Q: A tryptophan lies exposed on a strand of this target, in a site rich in lysines and arginines. The protein is a bacterial YwqK family antitoxin, and the binder is an antibody Fv.

The target sequence: MNEELVVDGERVDRYANGTVKAVGHVRDGQLDGAWRWYRIDGSLMRTGQFDLGVQVGQWQTFDRTGRLVKTTTFKPRPVA

The starting binder: VH: EVQLVESGGSVVQPGRALRLSCAASGITLSDYFMYWVRQAPGKGLEWLGVIFKGSSDTYYADSVKGRFTISRDNSKNTLYLQMNSLRIEDTAVYYCAKARDSPSPGGYLMDVWGQGTTVTVSS VL: QSVLTQPRSVSGSPGQSVTISCTGTSSDVISLAFISWYQQHPGKAPKFMIYDVSKRASGVPDRFSGSKSGNTASLIISGLQAEDEADYYCSSPGDDEATVFGGGTQLTVL

Here is the predicted structure of the unmutated complex.
């Protein structure tokens, strides 16, 4: 899916073969809330979350067997 | 303080094999996702593959999958790139790189690079 | 696999600002949240400059900045100096654990 407008709500991006690449929500044209990324074989690659485009909270990366291999924690979104 | 030093580049004929080394100092290699990236003469950077921190799990670019193998020897704190069935188009400077310690997702932040080792494949 | 498109070359005079663009497809919008920039002088290894669109790596002067709009990320270099003459590469996540580099932009300081 290319060249389309960024639309609020649930968003699913897919690989060319149709399997899910990323899934989450968009609000005010920005990534917001929980997001998940998958490999082409369907295995979960990464989880994390955004606060209106800003990475926040715990982000986790998994290997192809489902084992957690990396955790990064981000501070809350700064007050503007 | 962190240094990565590649070695093993040479001139070889097509079809031959070559092993590159990346010796690390100032870090323990197995604590990081580690990468190989190459650059053909006059061309851009091409990511080749990654080895995961804490394991031997690897992922490769399609251009080298099946021919190249990344490995690590923790007792020598050294990363390897085994290159088999070399082709003329594999001619490049080969870099190893370290993932940033606390990155955003994945291992696509390469904060420390070696100076590279040159591989020339010619008849 | 995603493609990142950069202009082949840009130029500017000392003291001016230049912008180097890095454009992906619409499927890259999510990946472009993680865009990074590398500087490479001739014969040298790449140097990590910008990550997560706009964050500067340690030791990078604040005249280097990054931004993004839609499917285009930008590296902005203000107050150009002669030593800024180099090649610049954008990078983002690709499929799975892959990393994608743009084709590179040669910056000339006139």
């Amino acid at each position: 899916m290319n060249e389309e407008l960024v639309v609020d709500g649930e968003r699913v991006d897919r690989y060319a073969n149709g399997t899910v690449k990323a899934v989450g929500h968009v609000r005010d044209g920005q990534l917001d809330g929980a997001w998940r990324w998958y490999r082409i074989d369907g295995s979960l690659m990464r989880t994390g979350q955004f606060d209106l485009g800003v990475q926040v909270g715990q982000w986790q990366t998994f290997d192809r067997t489902g084992r957690l291999v990396k955790t990064t924690t981000f501070k809350p979104r700064p007050v503007a | 303080e962190v240094q990565l030093v590649e070695s093993g580049g040479s001139v070889v004929q097509p079809g031959r094999a070559l092993r590159l080394s990346c010796a690390a100092s100032g870090i323990t290699l197995s604590d990081y996702f580690m990468y190989w990236v190459r650059q053909a003469p006059g061309k851009g950077l091409e990511w080749l593959g990654v080895i995961f921190k804490g394991s031997s799990d690897t992922y490769y670019a399609d251009s080298v999958k099946g021919r190249f193998t990344i490995s690590r020897d923790n007792s020598k704190n050294t990363l390897y790139l085994q290159m088999n069935s070399l082709r003329i188009e594999d001619t490049a400077v080969y870099y190893c790189a370290k993932a940033r310690d606390s990155p955003s997702p994945g291992g696509y932040l390469m904060d420390v690079w070696g100076q590279g080792t040159t591989v020339t494949v010619s008849s | 696999q995603s493609v990142l498109t950069q202009p082949r070359s840009v130029s500017g005079s000392p003291g001016q600002s230049v912008t180097i663009s890095c454009t992906g497809t619409s499927s890259d919008v999510i990946s472009l949240a993680f865009i990074s920039w590398y500087q490479q002088h001739p014969g040298k290894a790449p140097k990590f400059m910008i990550y997560d669109v706009s964050k500067r790596a340690s030791g990078v002067p604040d005249r280097f900045s990054g931004s993004k709009s839609g499917n285009t990320a930008s590296l902005i270099i203000s107050g150009l100096q002669a030593e800024d003459e180099a090649d610049y590469y954008c990078s983002s996540p690709g499929d799975d654990e892959a990393t994608v580099f743009g084709g590179g932009t040669q910056l000339t300081v006139l």

How should I read the comparisons?

A: Every structure and binding effect here is computed, not measured. HC and LC mark the binder's heavy and light chains, each numbered sequentially. Each mutant is built on and compared with the running best, initially the starting binder.

Q: HC Thr58, in CDR-H2, only grazes target Arg64. In what direction, if any, would threonine 58 to glutamate move binding?

A: Upward, by prediction, so this becomes the running best. HC Glu58 makes a backbone hydrogen bond to target Arg64, while HC Tyr59 gains contact with target Arg39 and HC Pro105 with target Gln55. Negative charge plausibly suits the nearby arginines.

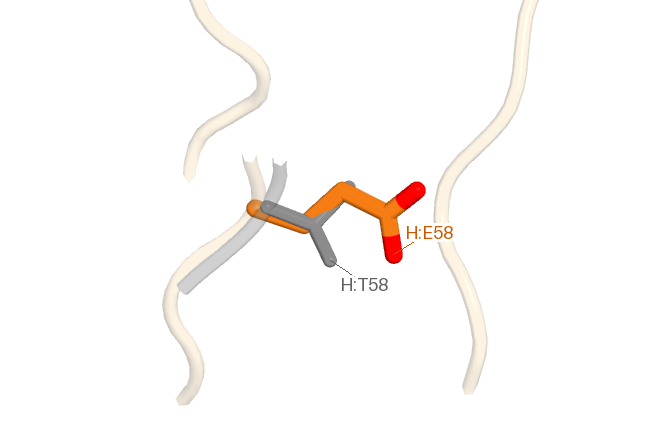
HC threonine 58 to glutamate, old side chain gray and new orange, with no target residue (otherwise blue) near enough to draw. These views use one predicted model apiece and draw its polar contacts as dashes; a bond that most other predictions lack is treated as absent in the text.

Q: LC Ile30 rests on target Leu31. LC Asp96 lies against target Arg39 and Ile40, hydrogen bonding to Tyr15 and the Ile40 backbone. Consider isoleucine 30 to phenylalanine with aspartate 96 to threonine. Does the pair raise, lower or preserve binding?

A: It lowers predicted binding sharply. No reliable bound arrangement emerges, and this pair alone cannot show which replacement is responsible.

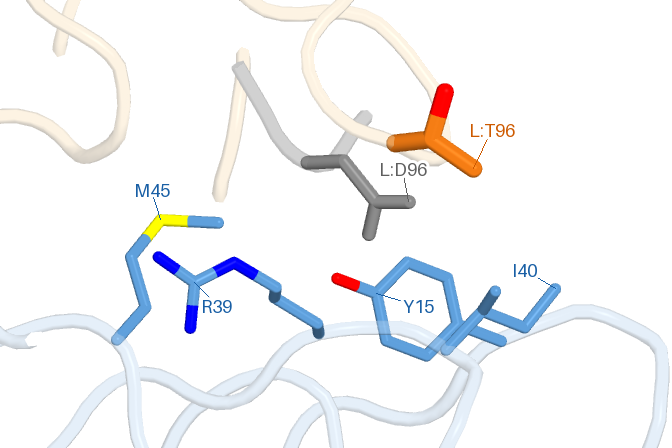
LC aspartate 96 to threonine, with target Tyr15, Arg39, Ile40 and Met45.

Q: Given those same contacts, does LC aspartate 96 to histidine alone leave binding intact?

A: No, predicted binding is badly impaired, and the binder's placement is uncertain. A small acid probably suits the space beside target Arg39 better than a mostly neutral ring.

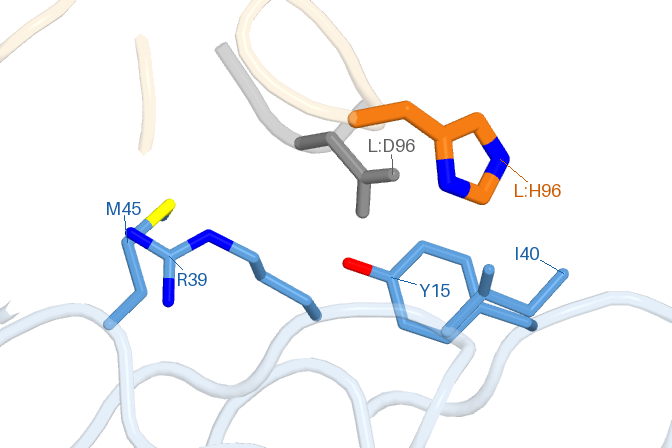
LC aspartate 96 to histidine, with target Tyr15, Arg39, Ile40 and Met45.

Q: HC Phe33, in CDR-H1, sits against target Thr61 and Lys70. With phenylalanine 33 to tyrosine, is binding tightened or loosened?

A: Greatly loosened, by the look of the prediction, which offers no trustworthy complex. The added hydroxyl may lack room or a hydrogen bonding partner.

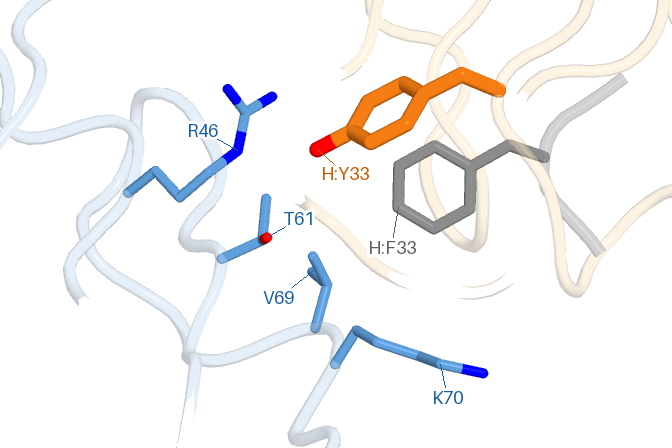
HC phenylalanine 33 to tyrosine, with target Arg46, Thr61, Val69 and Lys70.

Q: HC Asp101, in CDR-H3, makes a salt bridge and a backbone hydrogen bond with target Lys70. Does aspartate 101 to proline weaken the interaction?

A: Yes, the modelled interaction weakens severely, and its geometry is unresolved. The charge is gone, but proline also removes the backbone amide hydrogen and restricts the loop's shape, which may matter more.

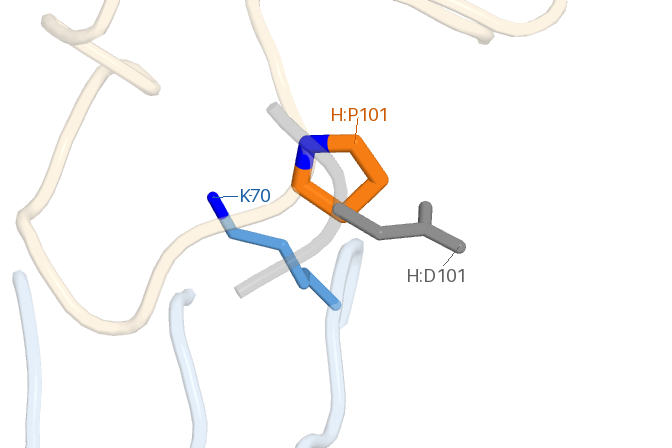
HC aspartate 101 to proline, with target Lys70.

Q: HC Tyr108 leans on target Arg46 and hydrogen bonds to it. If tyrosine 108 to glutamine were the only difference from the running best, would binding remain the same?

A: No, it is predicted to fall steeply. Glutamine finds no lasting contact, HC Pro105 trades target Gln55 for Arg46, and HC Asp57 loses its salt bridge to target Arg64. The ring seems to supply reach and surface that glutamine lacks.

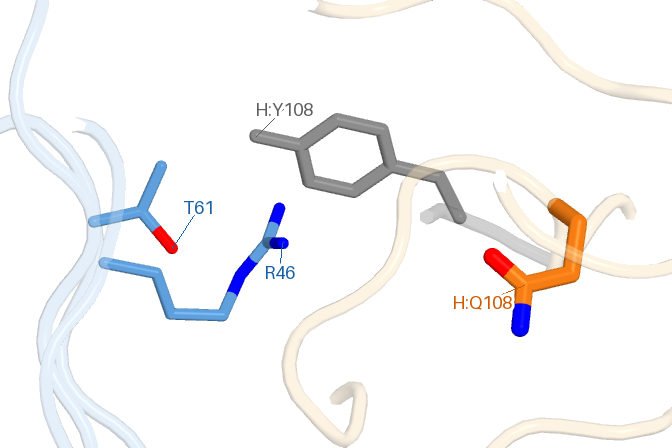
HC tyrosine 108 to glutamine, with target Arg46 and Thr61.

Q: LC Asp95, in CDR-L3, touches target Tyr15 and forms a salt bridge with target Lys21. Which way, if any, would aspartate 95 to serine move binding?

A: Far downward in the prediction, with no dependable placement. Serine is short and neutral, so the lost charge pairing is a likely cause.

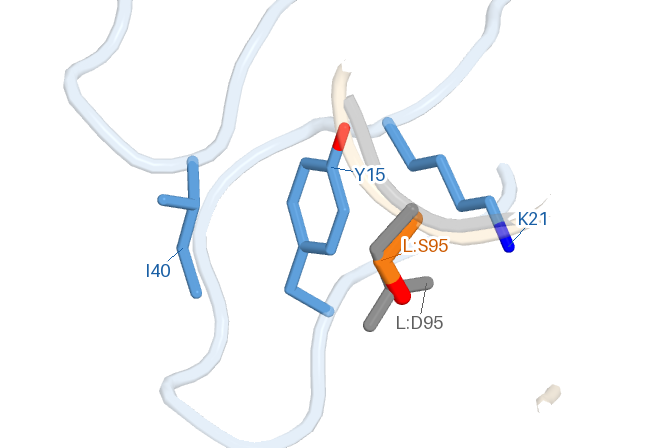
LC aspartate 95 to serine, with target Tyr15, Lys21 and Ile40.

Q: Consider HC tyrosine 108 to proline with LC aspartate 95 to asparagine, changing the partners of target Arg46 and Lys21. Is binding raised, lowered or preserved?

A: Computed binding is much lower, and the contacts cannot be read with confidence. Proline lacks the aromatic ring and asparagine the charge; either or both could be responsible.

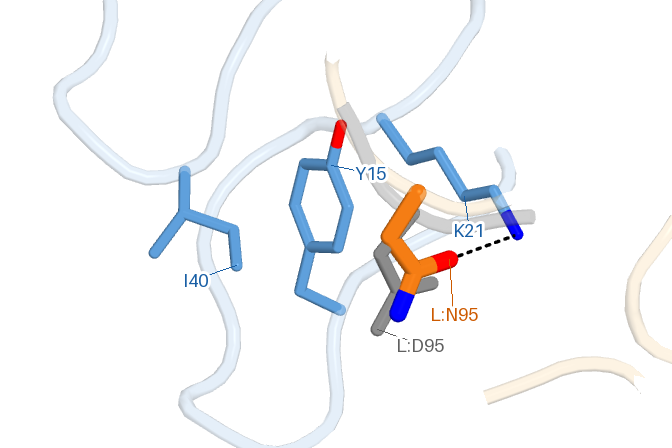
LC aspartate 95 to asparagine, with target Tyr15, Lys21 and Ile40.

Q: HC Pro105, in CDR-H3, nestles among target Trp37, Phe50, Gln55 and Trp59. Does proline 105 to asparagine leave binding intact?

A: No, predicted binding suffers heavily, and no clear binding mode remains. Proline's rigid, nonpolar ring probably fits these aromatic faces as a flexible, polar amide cannot.

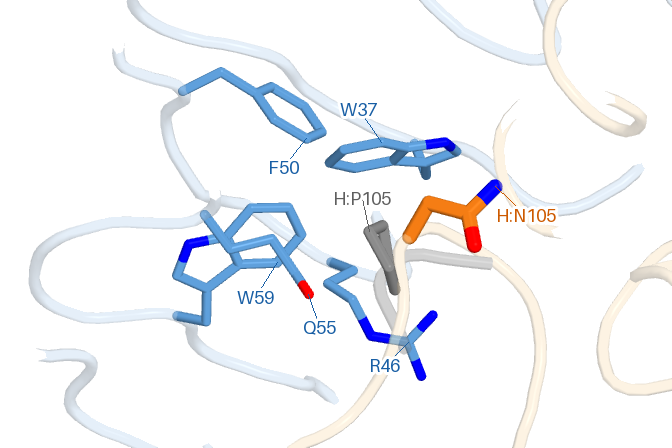
HC proline 105 to asparagine, with target Trp37, Arg46, Phe50, Gln55 and Trp59.

Q: HC Gly107 just brushes target Arg46. With glycine 107 to arginine, is binding tightened or loosened?

A: Much loosened, the prediction suggests, though it gives no credible structure. Arginine would bring bulk and positive charge near target Arg46, and the loop may also need glycine's flexibility.

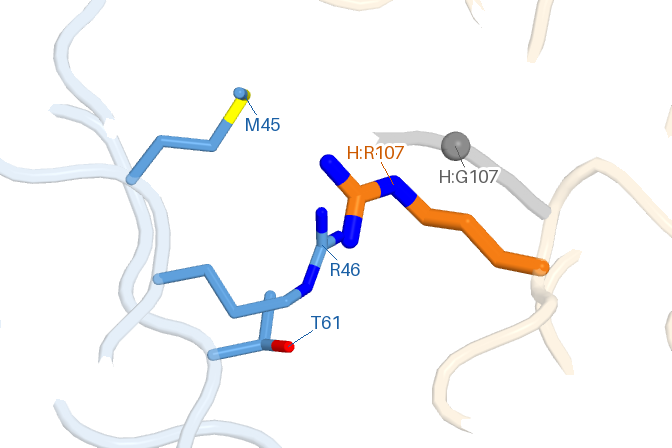
HC glycine 107 to arginine, laid onto the earlier design's pose, with target Met45, Arg46 and Thr61.

Q: HC Tyr59 lies against target Arg39 and Arg64, hydrogen bonding to the former. Does tyrosine 59 to tryptophan weaken the interaction?

A: Yes, the computed interaction weakens. Tryptophan keeps target Arg64 but loses Arg39, perhaps because the larger ring lacks tyrosine's hydroxyl.

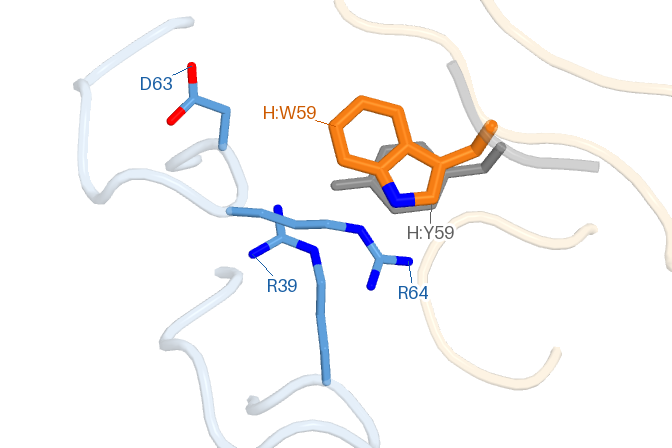
HC tyrosine 59 to tryptophan, with target Arg39, Asp63 and Arg64.

Q: HC Ser104 has only glancing contact with target Arg46. If serine 104 to glycine were the only change, would binding remain the same?

A: No, it is expected to decrease. Glycine skims target Arg46, Gln55, Thr61 and Phe74, and HC Pro105 gains packing against target Arg46. These contacts do not explain the loss; a floppier loop might.

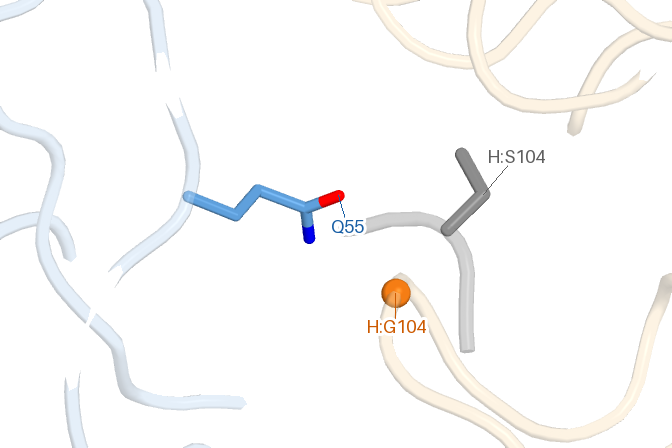
HC serine 104 to glycine, with target Gln55.

Q: HC Lys53, in CDR-H2, touches target Lys70, their positive charges close together. In what direction, if any, would lysine 53 to glutamate move binding?

A: Upward, as modelled, and it joins HC Glu58 in the running best. Glutamate keeps the packing and adds a salt bridge to target Lys70. Turning repulsion into attraction apparently outweighs losing the bonds from HC Asp57 and Glu58 to target Arg64.

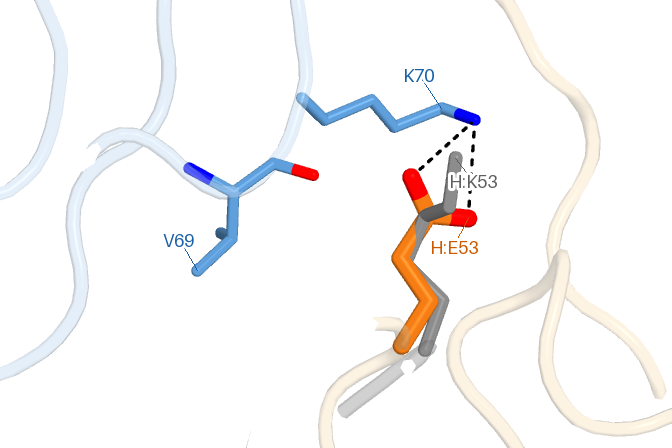
HC lysine 53 to glutamate, with target Val69 and Lys70.

Q: HC Ser55 has no consistent partner on the target. Consider serine 55 to asparagine. Does it raise, lower or preserve binding?

A: It roughly preserves predicted binding and is not carried forward. Asparagine finds no partner either. HC Asp57 and Glu58 regain their bonds to target Arg64, without evident benefit.

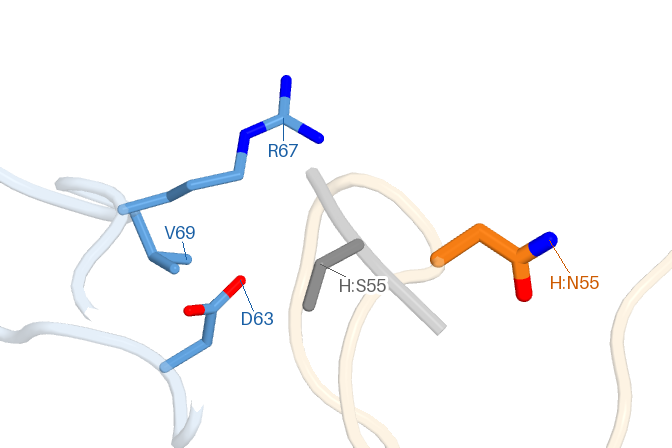
HC serine 55 to asparagine, with target Asp63, Arg67 and Val69.

Q: HC Asp31 grazes target Lys70, while HC Asp101 forms a salt bridge with it and now a backbone hydrogen bond to target Thr72. Does aspartate 31 to threonine with aspartate 101 to isoleucine leave binding intact?

A: Yes, essentially untouched in the prediction, and the running best stands. Both new residues touch the target only lightly, while LC Ile30 gains packing against target Arg11 and LC Ser31 a hydrogen bond to target Lys21. Those gains may compensate, but the salt bridge looks dispensable, suggesting that proline's problem here lies in the backbone.

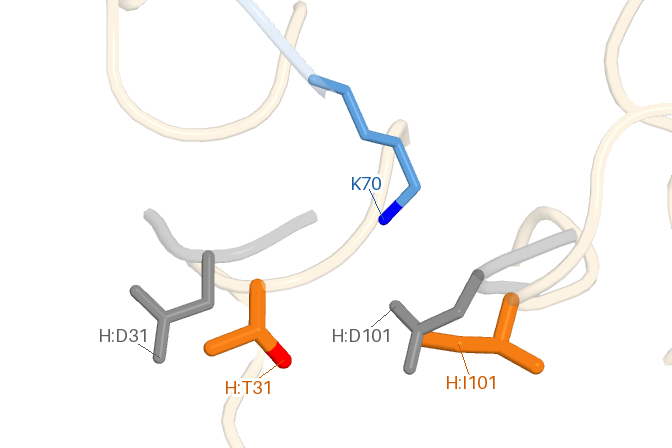
HC aspartate 101 to isoleucine and aspartate 31 to threonine, with target Lys70.

Q: LC Ile30, in CDR-L1, now rests on target Trp35. LC Glu97 forms a salt bridge with target Arg39 and touches target Met45. With isoleucine 30 to aspartate and glutamate 97 to aspartate, is binding tightened or loosened?

A: Tightened, according to the prediction, and both enter the running best. LC Asp30 hydrogen bonds to target Trp37, and the shorter LC Asp97 keeps its salt bridge while packing against target Arg39. HC Phe33 and Phe52 lose some packing. Either replacement could account for the gain.

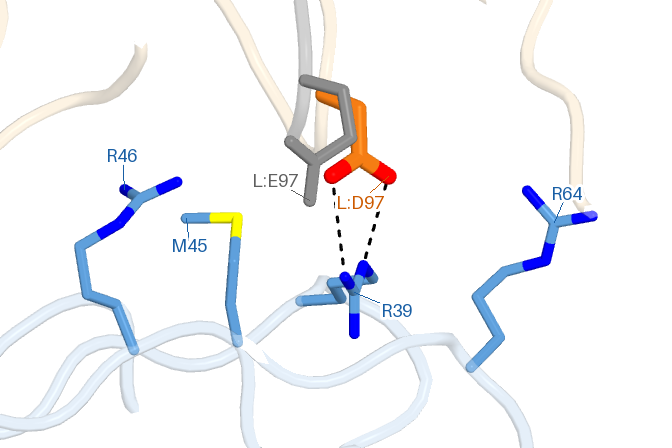
LC glutamate 97 to aspartate, with target Arg39, Met45, Arg46 and Arg64.

Q: LC Asp96 still lies against target Arg39 and Ile40, hydrogen bonding to the latter's backbone. Does aspartate 96 to threonine, by itself, weaken the interaction?

A: Yes, the predicted interaction is far weaker. Threonine only skims target Tyr15, and the binder shifts. New hydrogen bonds form to target Arg64, Arg46 and Lys21, but LC Ser27 loses target Arg11, and LC Asp28 loses target Asp13 and Lys21. With histidine also faring poorly, the aspartate appears to hold the light chain in position.

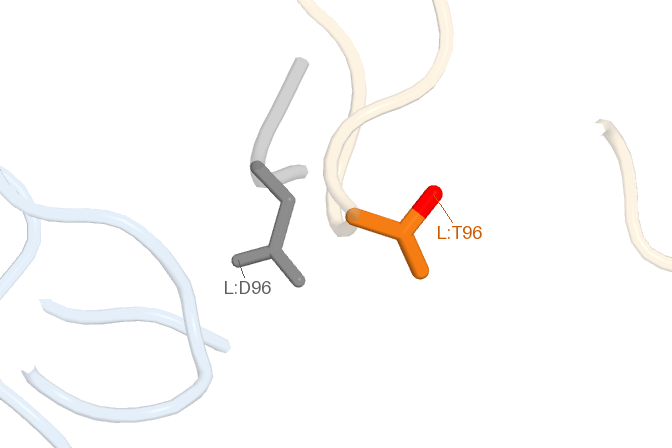
LC aspartate 96 to threonine, with the old binder laid onto the new pose and no target residue near enough to draw.

Q: Which design comes out best overall?

A: The one combining HC threonine 58 to glutamate and lysine 53 to glutamate with LC isoleucine 30 to aspartate and glutamate 97 to aspartate. Its predicted binding is far better than the starting binder's, and its interface is modelled with confidence.

Its sequence: VH: EVQLVESGGSVVQPGRALRLSCAASGITLSDYFMYWVRQAPGKGLEWLGVIFEGSSDEYYADSVKGRFTISRDNSKNTLYLQMNSLRIEDTAVYYCAKARDSPSPGGYLMDVWGQGTTVTVSS VL: QSVLTQPRSVSGSPGQSVTISCTGTSSDVDSLAFISWYQQHPGKAPKFMIYDVSKRASGVPDRFSGSKSGNTASLIISGLQAEDEADYYCSSPGDDDATVFGGGTQLTVL

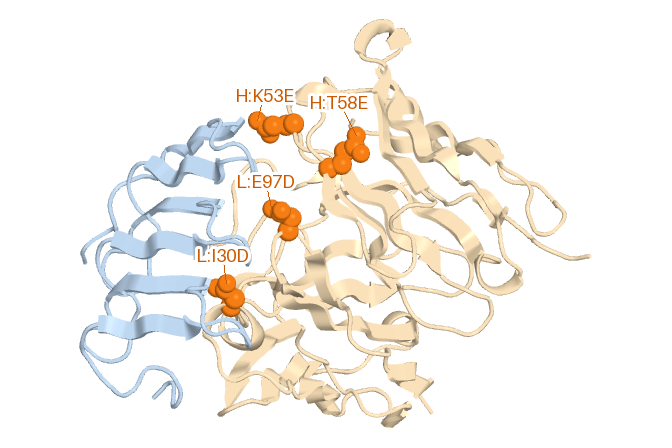
The whole final complex, target pale blue and binder pale orange, with side chains that differ from the start as orange spheres.

Q: What does this target want from a binder?

A: The predictions favor acids facing its basic residues: HC Glu53 at target Lys70, LC Asp28 and Asp95 at target Lys21, LC Asp96 and Asp97 around target Arg39, and HC Glu58 near target Arg64. Placement matters, since LC Asp95 and Asp96 tolerate none of the replacements tried, whereas HC Asp101 can lose its charge in one paired mutant.

They also favor closely fitting rings: HC Pro105 among target Trp37, Phe50 and Trp59, HC Phe33 by target Val69, and HC Tyr108, which ends up against target Thr61 and Lys70. Tyrosine is preferred to tryptophan at HC 59, and serine to glycine at HC 104.

They disfavor positive charge beside target Lys70 or Arg46, a hydroxyl on HC Phe33, and proline at HC 101. Even lightly contacting CDR-H3 residues deserve caution, probably because they shape the loop that presents HC Pro105 to the target's aromatic patch.